# Designing a minibinder against an ascorbate-specific PTS EIIA component

The target is the ascorbate-specific PTS system EIIA component from Bacillota.

Target sequence: MLLDLLNEETIKICSEAKDWKEAGKIAGQPLIDTDKIEGKYVDAMIESVEKYGPYIVIAPGIALFHGRPEDGVKSMCMSLAVFKEGVIFNVDDKDPVKLVFVLGASDNESHLKVLSEAMILLQDNDVIDRIISSDKVDEIVEIIKNKLMFDKES

Starting binder: NEIKELAYKIYSSLQERFLAALEKMGRIDEEVLSEEARELALEIQDAFWDMMEPELSPEELKELEEELEELFEELKEMLKEAEAEKEARKAAQ

The two are predicted to dock like this:
Amino acid sequence: MLLDLLNEETIKICSEAKDWKEAGKIAGQPLIDTDKIEGKYVDAMIESVEKYGPYIVIAPGIALFHGRPEDGVKSMCMSLAVFKEGVIFNVDDKDPVKLVFVLGASDNESHLKVLSEAMILLQDNDVIDRIISSDKVDEIVEIIKNKLMFDKES
Amino acid sequence: NEIKELAYKIYSSLQERFLAALEKMGRIDEEVLSEEARELALEIQDAFWDMMEPELSPEELKELEEELEELFEELKEMLKEAEAEKEARKAAQ
């Protein structure tokens, strides 16, 4: 499931963002452009972080914008933006963030399934470091593919 | 403000545990993982959104935290059983 969502069309390498809000918007733009999410989807999570704190920073260097289907998901999707310079999300022990994911699930069961697969990837520090260090999207796709195929065979 | 800070602190603590449980669920075949375990994980996911509601009293927030702790312990047990079943099936091959 995850390999169908994260591919050369939904992964991008960036140098910098003005701030964490722009980082989320940059990461979500491919999904808006392909009509997978509404523009308000990322905006809703930005608003939530401003109210309740940066819960979207899920691990050192990693942010995941994910919400409820009713926040503006049109179809199951996921994107990744890599920020080489890093972005400050104001979480002291997790900044700077270099990987920004956007996940849109059309229902709660699908959300749970994709998030479960993503955690296999996102909790492997060596894989994360390799993704951050890569200068080519097709290399990132291969890193993700190899990690998920290897763990299935283990 | 104090309520929101408390909710964020509780949410952050429990989120780390929930994401670790999701990693384990992702490694378990759907045939081995019980429907009850999936339903429980969905219930926990929904409860995280409820903690972000600004109208919860401190008492309501504490009750939700205690409920989440119980749900986590129950999910943890179900995942242990699923992992053991997975290993037993693998050994039988």
């Amino acid at each position: 499931m995850l390999l169908d969502l994260l591919n050369e069309e939904t992964i991008k390498i960036c140098s910098e963002a003005k701030d964490w809000k722009e980082a989320g918007k940059i990461a979500g733009q491919p999904l808006i452009d392909t009509d997978k999410i509404e523009g308000k989807y990322v905006d809703a999570m930005i608003e939530s972080v401003e109210k309740y704190g940066p819960y979207i920073v899920i691990a050192p260097g990693i942010a995941l914008f994910h919400g409820r289907p009713e926040d503006g998901v049109k179809s199951m999707c996921m994107s990744l933006a890599v920020f080489k310079e890093g972005v400050i999300f104001n979480v002291d022990d997790k900044d700077p963030v270099k990987l920004v994911f956007v996940l849109g699930a059309s229902d709660n069961e699908s959300h749970l399934k994709v998030l479960s697969e993503a955690m296999i990837l996102l909790q492997d520090n060596d894989v994360i470091d390799r993704i951050i260090s890569s200068d080519k999207v097709d290399e990132i796709v291969e890193i993700i593919k190899n990690k998920l195929m290897f763990d299935k065979e283990s | 403000n104090e309520i929101k800070e408390l909710a964020y602190k509780i949410y952050s603590s429990l989120q780390e545990r929930f994401l670790a449980a999701l990693e384990k669920m992702g490694r378990i075949d759907e045939e081995v993982l019980s429907e009850e375990a999936r339903e429980l994980a969905l219930e926990i996911q929904d409860a995280f959104w409820d903690m972000m509601e600004p109208e919860l009293s401190p008492e309501e927030l504490k009750e939700l935290e205690e409920e989440l702790e119980e749900l986590f312990e129950e999910l943890k047990e179900m995942l242990k059983e699923a992992e053991a079943e997975k290993e037993a099936r693998k050994a039988a091959q």

All the structures and binding effects described here are predicted by computation, and none is measured.

Round 1. We begin with Y11W, L22R and L42A. On the binder's first helix, Y11 rests against target Y55, and L22 against target L112, L115 and S116. On the second, L42 meets target N108, E109 and L112. The predicted effect is strongly negative, and no reliable binding arrangement emerges. Charging one leucine site and shrinking another plausibly spoils the nonpolar packing, though we cannot separate the three substitutions.

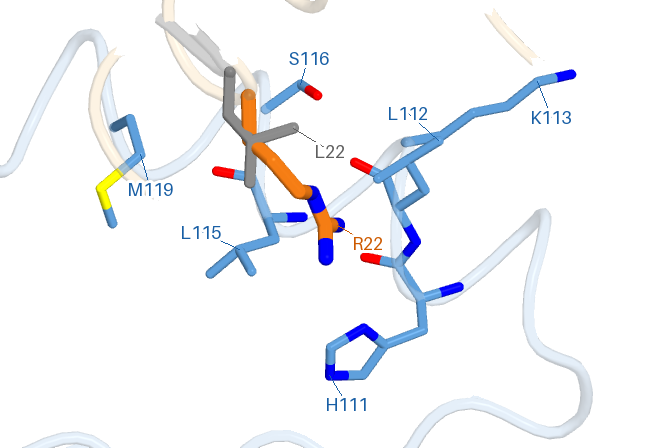
L22R overlaid on the earlier pose, with the old side chain gray, the new one orange and target residues, including L112, L115 and S116, blue. Throughout, dashed lines are the polar contacts of just the one model drawn; some don't hold up in repeat predictions, and the text doesn't count them.

Round 2. Again from the starting design, we try M52V and K90R. Binder M52, in helix 2, lies against target Y52 and Y55, while K90, in helix 3, grazes target S154. Here the predicted effect is sharply negative. The binder cannot be placed with confidence, so we have no contacts to explain why.

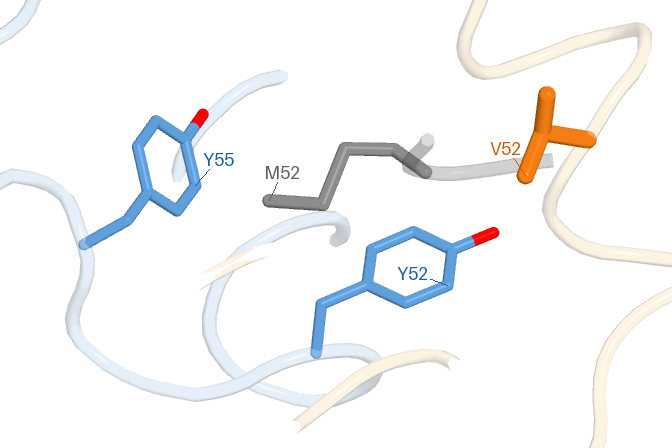
M52V superimposed on the earlier pose, beside target Y52 and Y55.

Round 3. Next come A20R and E23A in helix 1. Binder A20 only brushes target Q123, whereas E23 presses against target M119, I120 and Q123. The predicted effect is positive, and this becomes the current lead. Binder R20 finds no steady partner, A23 keeps target M119, and binder L19 gains target L115. Removing a carboxylate from beside nonpolar side chains may be what helps.

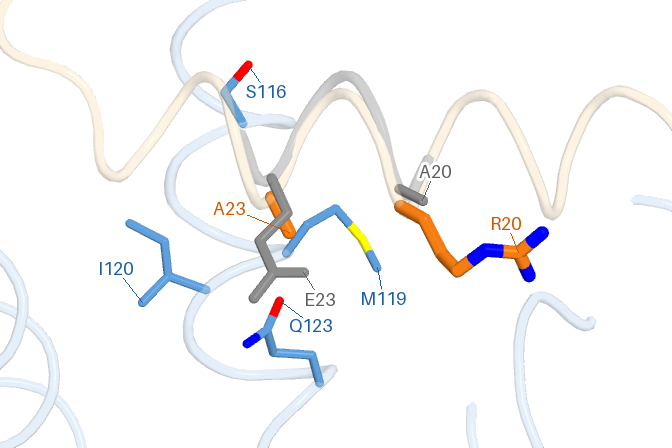
E23A and A20R with target S116, M119, I120 and Q123.

Round 4. We pair W49F with E81D. Binder W49, in helix 2, covers the target loop at G67 and R68; binder E81, in helix 3, has no lasting contact. With a positive predicted effect, both are carried forward. F49 keeps the loop and adds target H111, and binder D50 forms a salt bridge with target R68, although binder L19 loses target L115. The smaller ring probably fits this spot more comfortably.

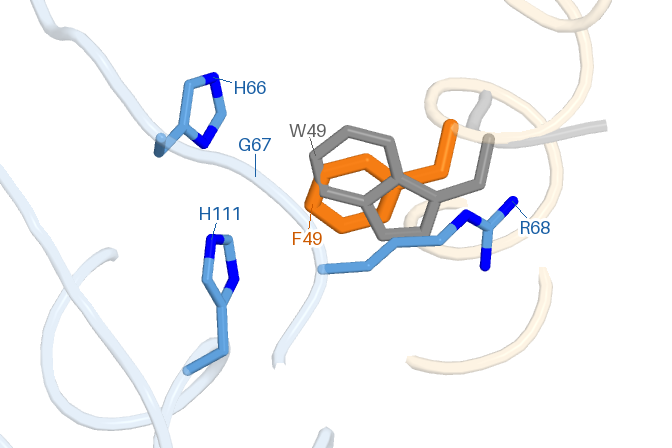
W49F beside target H66, G67, R68 and H111.

Round 5. Helix 2 now receives A41L, L42R and D46E. Binder A41 and L42 share target L112, with L42 also reaching target N108 and E109, and binder D46 skims target R68 and N108. The predicted effect is large and negative. E46 gains a salt bridge and a hydrogen bond, but binder R42 and L22 both lose target L112. The polar gains apparently cannot repay the lost packing.

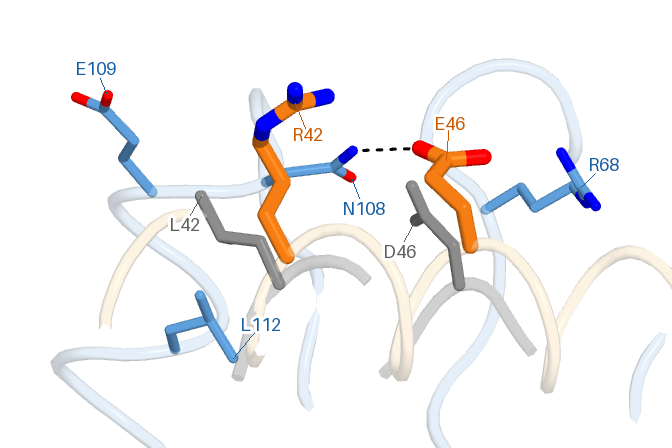
L42R and D46E among target R68, N108, E109 and L112.

Round 6. Consider L19F, M25Y and E83L. In helix 1, L19 sits against target I58 and M119, and M25 lightly touches target L112 and S116; binder E83 has no steady partner. This set has a strongly negative predicted effect. F19 adds target L115, but binder Y8 loses target Y52 and G53, and binder Q15 loses its hydrogen bond to the backbone of target Y55. Two larger rings together may shift the helix.

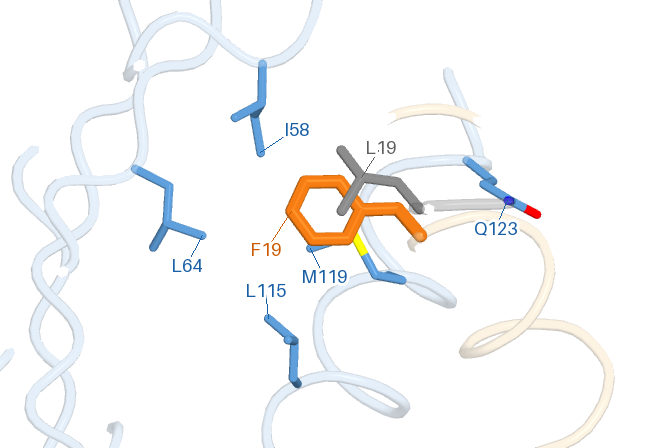
L19F with target I58, L64, L115, M119 and Q123.

Round 7. We combine K4P, L19F and M52V. Binder K4, early in helix 1, contacts target K51 and Y52; L19 meets target I58 and M119; and M52 lies on target Y52 and Y55. The predicted effect is positive, so all three enter the current lead. Each keeps those packing partners, while the backbone hydrogen bond at binder position 52 moves from target Y52 to S48. The contacts hardly explain the gain. Notice, though, that L19F and M52V both appeared in losing sets: a group's result need not apply to each member.

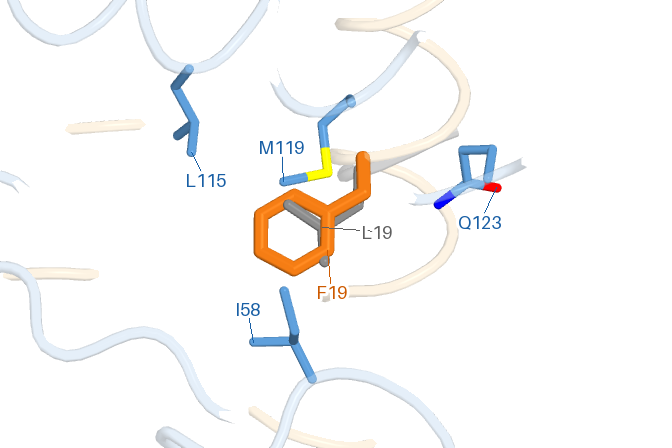
L19F alongside target I58, L115, M119 and Q123.

Round 8. The substitutions are G26E, L42D and E87R. Binder G26, in helix 1, grazes target S116, I120 and K152; L42 covers target N108, E109 and L112; binder E87 makes no stable contact. The predicted effect is roughly neutral, and the current lead stays. E26 forms a salt bridge with target K113 as binder E30 loses its own, and it approaches the like-charged target E117. Binder D42 retains only target N108. Gains and losses may cancel.

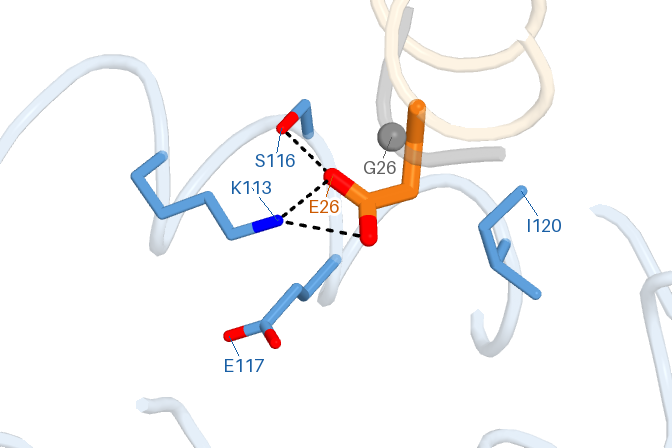
G26E near target K113, S116, E117 and I120.

Round 9. Now we try R20M and L42F. Binder R20 just reaches target Q123, and L42 still spans target N108, E109 and L112. The predicted effect comes out negative. F42 keeps all three partners, yet binder L22 loses target L112 and S116, and binder Q45 loses a hydrogen bond to the backbone of target N108. The larger ring may unsettle its neighbours.

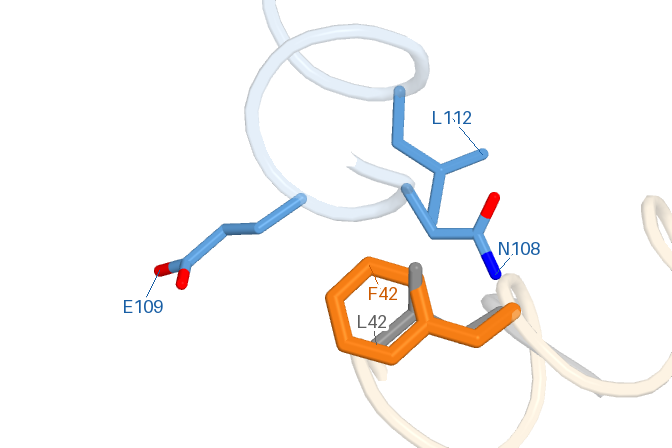
L42F against target N108, E109 and L112.

Round 10. This round brings F18W, G26A and R38K. Binder F18, in helix 1, and R38, in helix 2, both skim target L112, while G26 has only faint contact with target S116, I120 and K152. A positive predicted effect makes this the current lead. W18 now packs against target L112, which binder L22 gives up, and A26 settles onto target S116 and I120; binder K38 remains marginal. Filling small gaps with uncharged side chains is a likely explanation, though no substitution is tested alone.

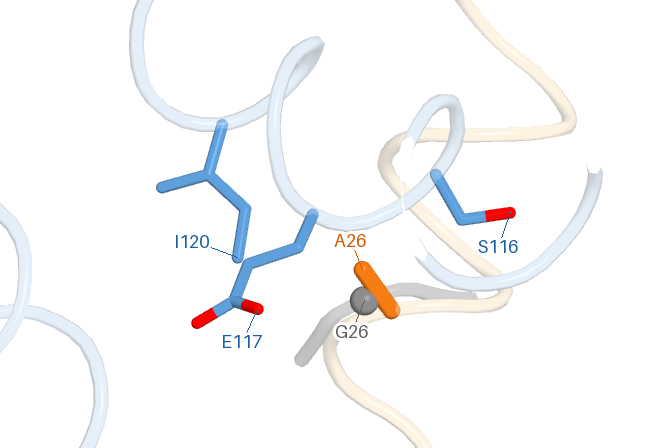
G26A with target S116, E117 and I120.

Round 11. We make L22D and A26G. Binder L22 lies against target L115, S116 and M119, and A26 against target S116 and I120. The predicted effect is heavily negative, with no dependable placement of the binder. Earlier leads tolerate glycine at 26, so suspicion falls on the aspartate, whose charge would be costly to bury.

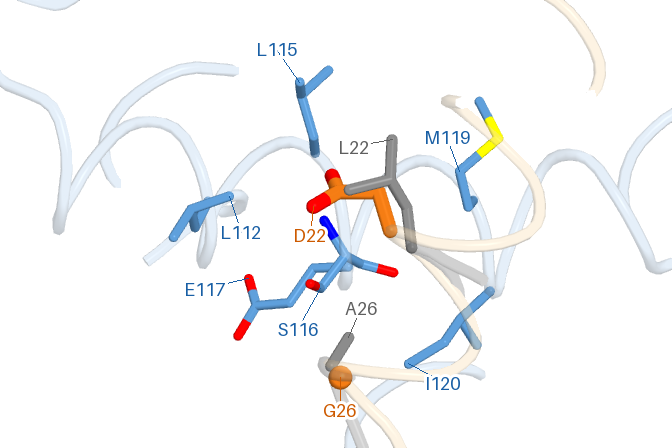
L22D and A26G overlaid on the earlier pose, near target L115, S116, M119 and I120.

Round 12. Next are N1S, E53S and K90R. Binder N1 and K90 have no steady contacts, while E53, in a loop, makes a salt bridge with target R68 and a backbone hydrogen bond with target Y52. The predicted effect is negligible, and none is kept. S53 preserves the hydrogen bond but drops the bridge, and R90 bonds to the backbone of target S154. That bridge may be dispensable because other binder acids lie near the same arginine.

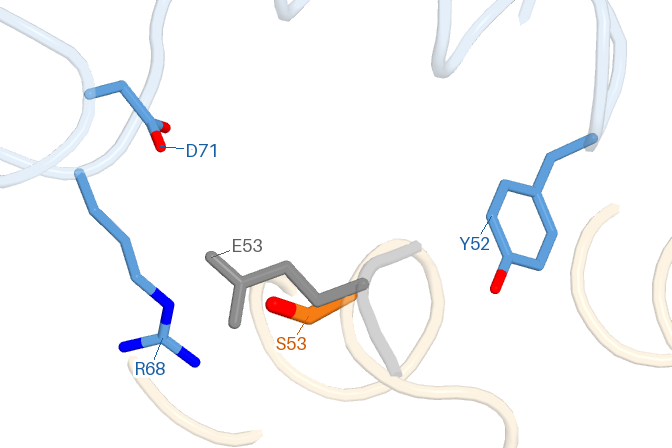
E53S beside target Y52, R68 and D71.

Round 13. We turn to A23S and V52L. Binder A23 touches target M119, and V52 rests on target Y52 and Y55. The predicted effect is about neutral, leaving the current lead in place. Both new residues keep these partners, although binder Q15 loses target I58. The two positions seem to accept conservative changes.

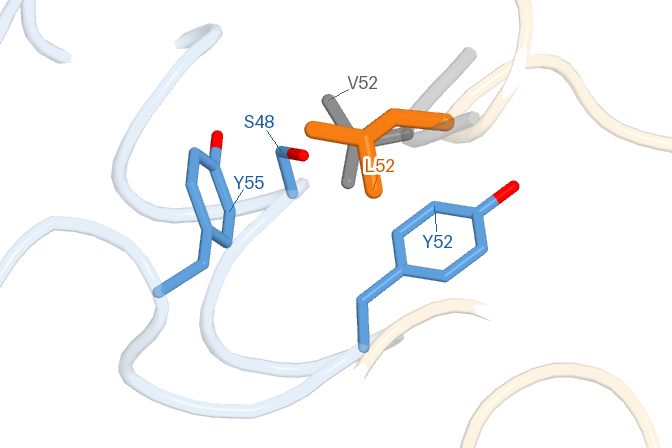
V52L with target S48, Y52 and Y55.

Round 14. Three aromatic positions change through Y8F, F19I and F49L. Binder Y8 lies along target G53, P54 and Y55; F19 meets target I58 and M119; and F49 covers target G67, R68 and H111. Together they have a negative predicted effect. F8 keeps its partners and I19 adds target Q123, but L49 loses target H111. Flat rings at 19 and 49 may fit better than branched chains, though the missing hydroxyl at 8 could also matter.

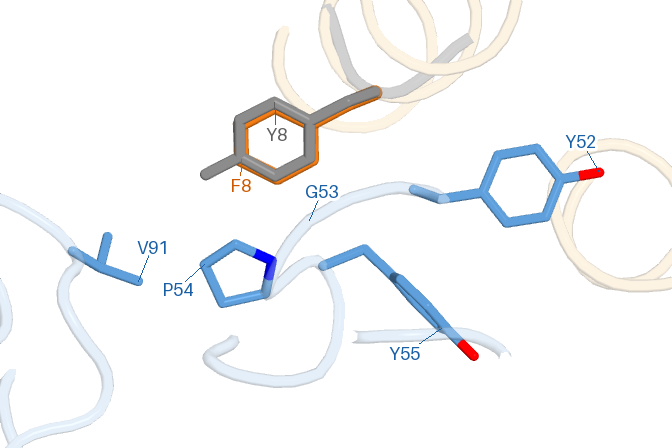
Y8F near target Y52, G53, P54, Y55 and V91.

Round 15. We try L22I, D46E and E55Q. Binder L22 contacts target L115, S116 and M119; D46 holds target R68 by a salt bridge and a backbone hydrogen bond; binder E55, in a loop, has no stable partner. The predicted effect is negative by a wide margin, and the binding arrangement is uncertain. Isoleucine's branching near the backbone may fit poorly, but D46E has now appeared in two large losses, so the cause stays open.

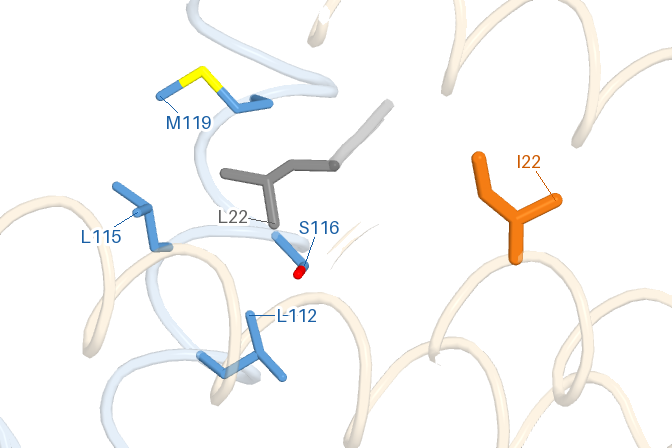
L22I superimposed on the earlier pose, with target L112, L115, S116 and M119.

The best design overall comes from round 10. It carries K4P, F18W, L19F, A20R, E23A, G26A, R38K, W49F, M52V and E81D, has a confidently modelled interface, and is predicted to be far better than the start.

Final binder: NEIPELAYKIYSSLQERWFRALAKMARIDEEVLSEEAKELALEIQDAFFDMVEPELSPEELKELEEELEELFEELKEMLKDAEAEKEARKAAQ

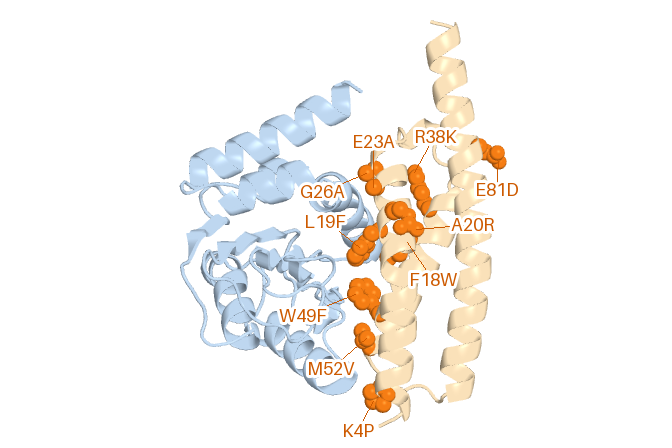
The final complex, with the target pale blue, the binder pale orange and side chains that differ from the start as orange spheres.

So what does this target want? The predictions favor a largely nonpolar face on binder helix 1: W18 on target L112, F19 on target I58 and M119, and L22 on target L115, S116 and M119. Small residues suit binder positions 23 and 26, beside target M119 and I120. Binder P4, Y8, Y11 and an aliphatic residue at 52 cover the target stretch from K51 to Y55, where binder Q15 supplies a hydrogen bond.

On helix 2, they favor leucine at 42 and glutamine at 45 against target N108 and L112, and phenylalanine at 49 between target R68 and H111. Charges fit where they have partners: binder D46 and D50 with target R68, binder E30 with target K113, and binder R27 with target D151.

The predictions argue against replacing binder L22 or L42, especially with charged residues, and against trading nonpolar packing for extra salt bridges. Because every round changes several residues, each of these preferences remains an inference.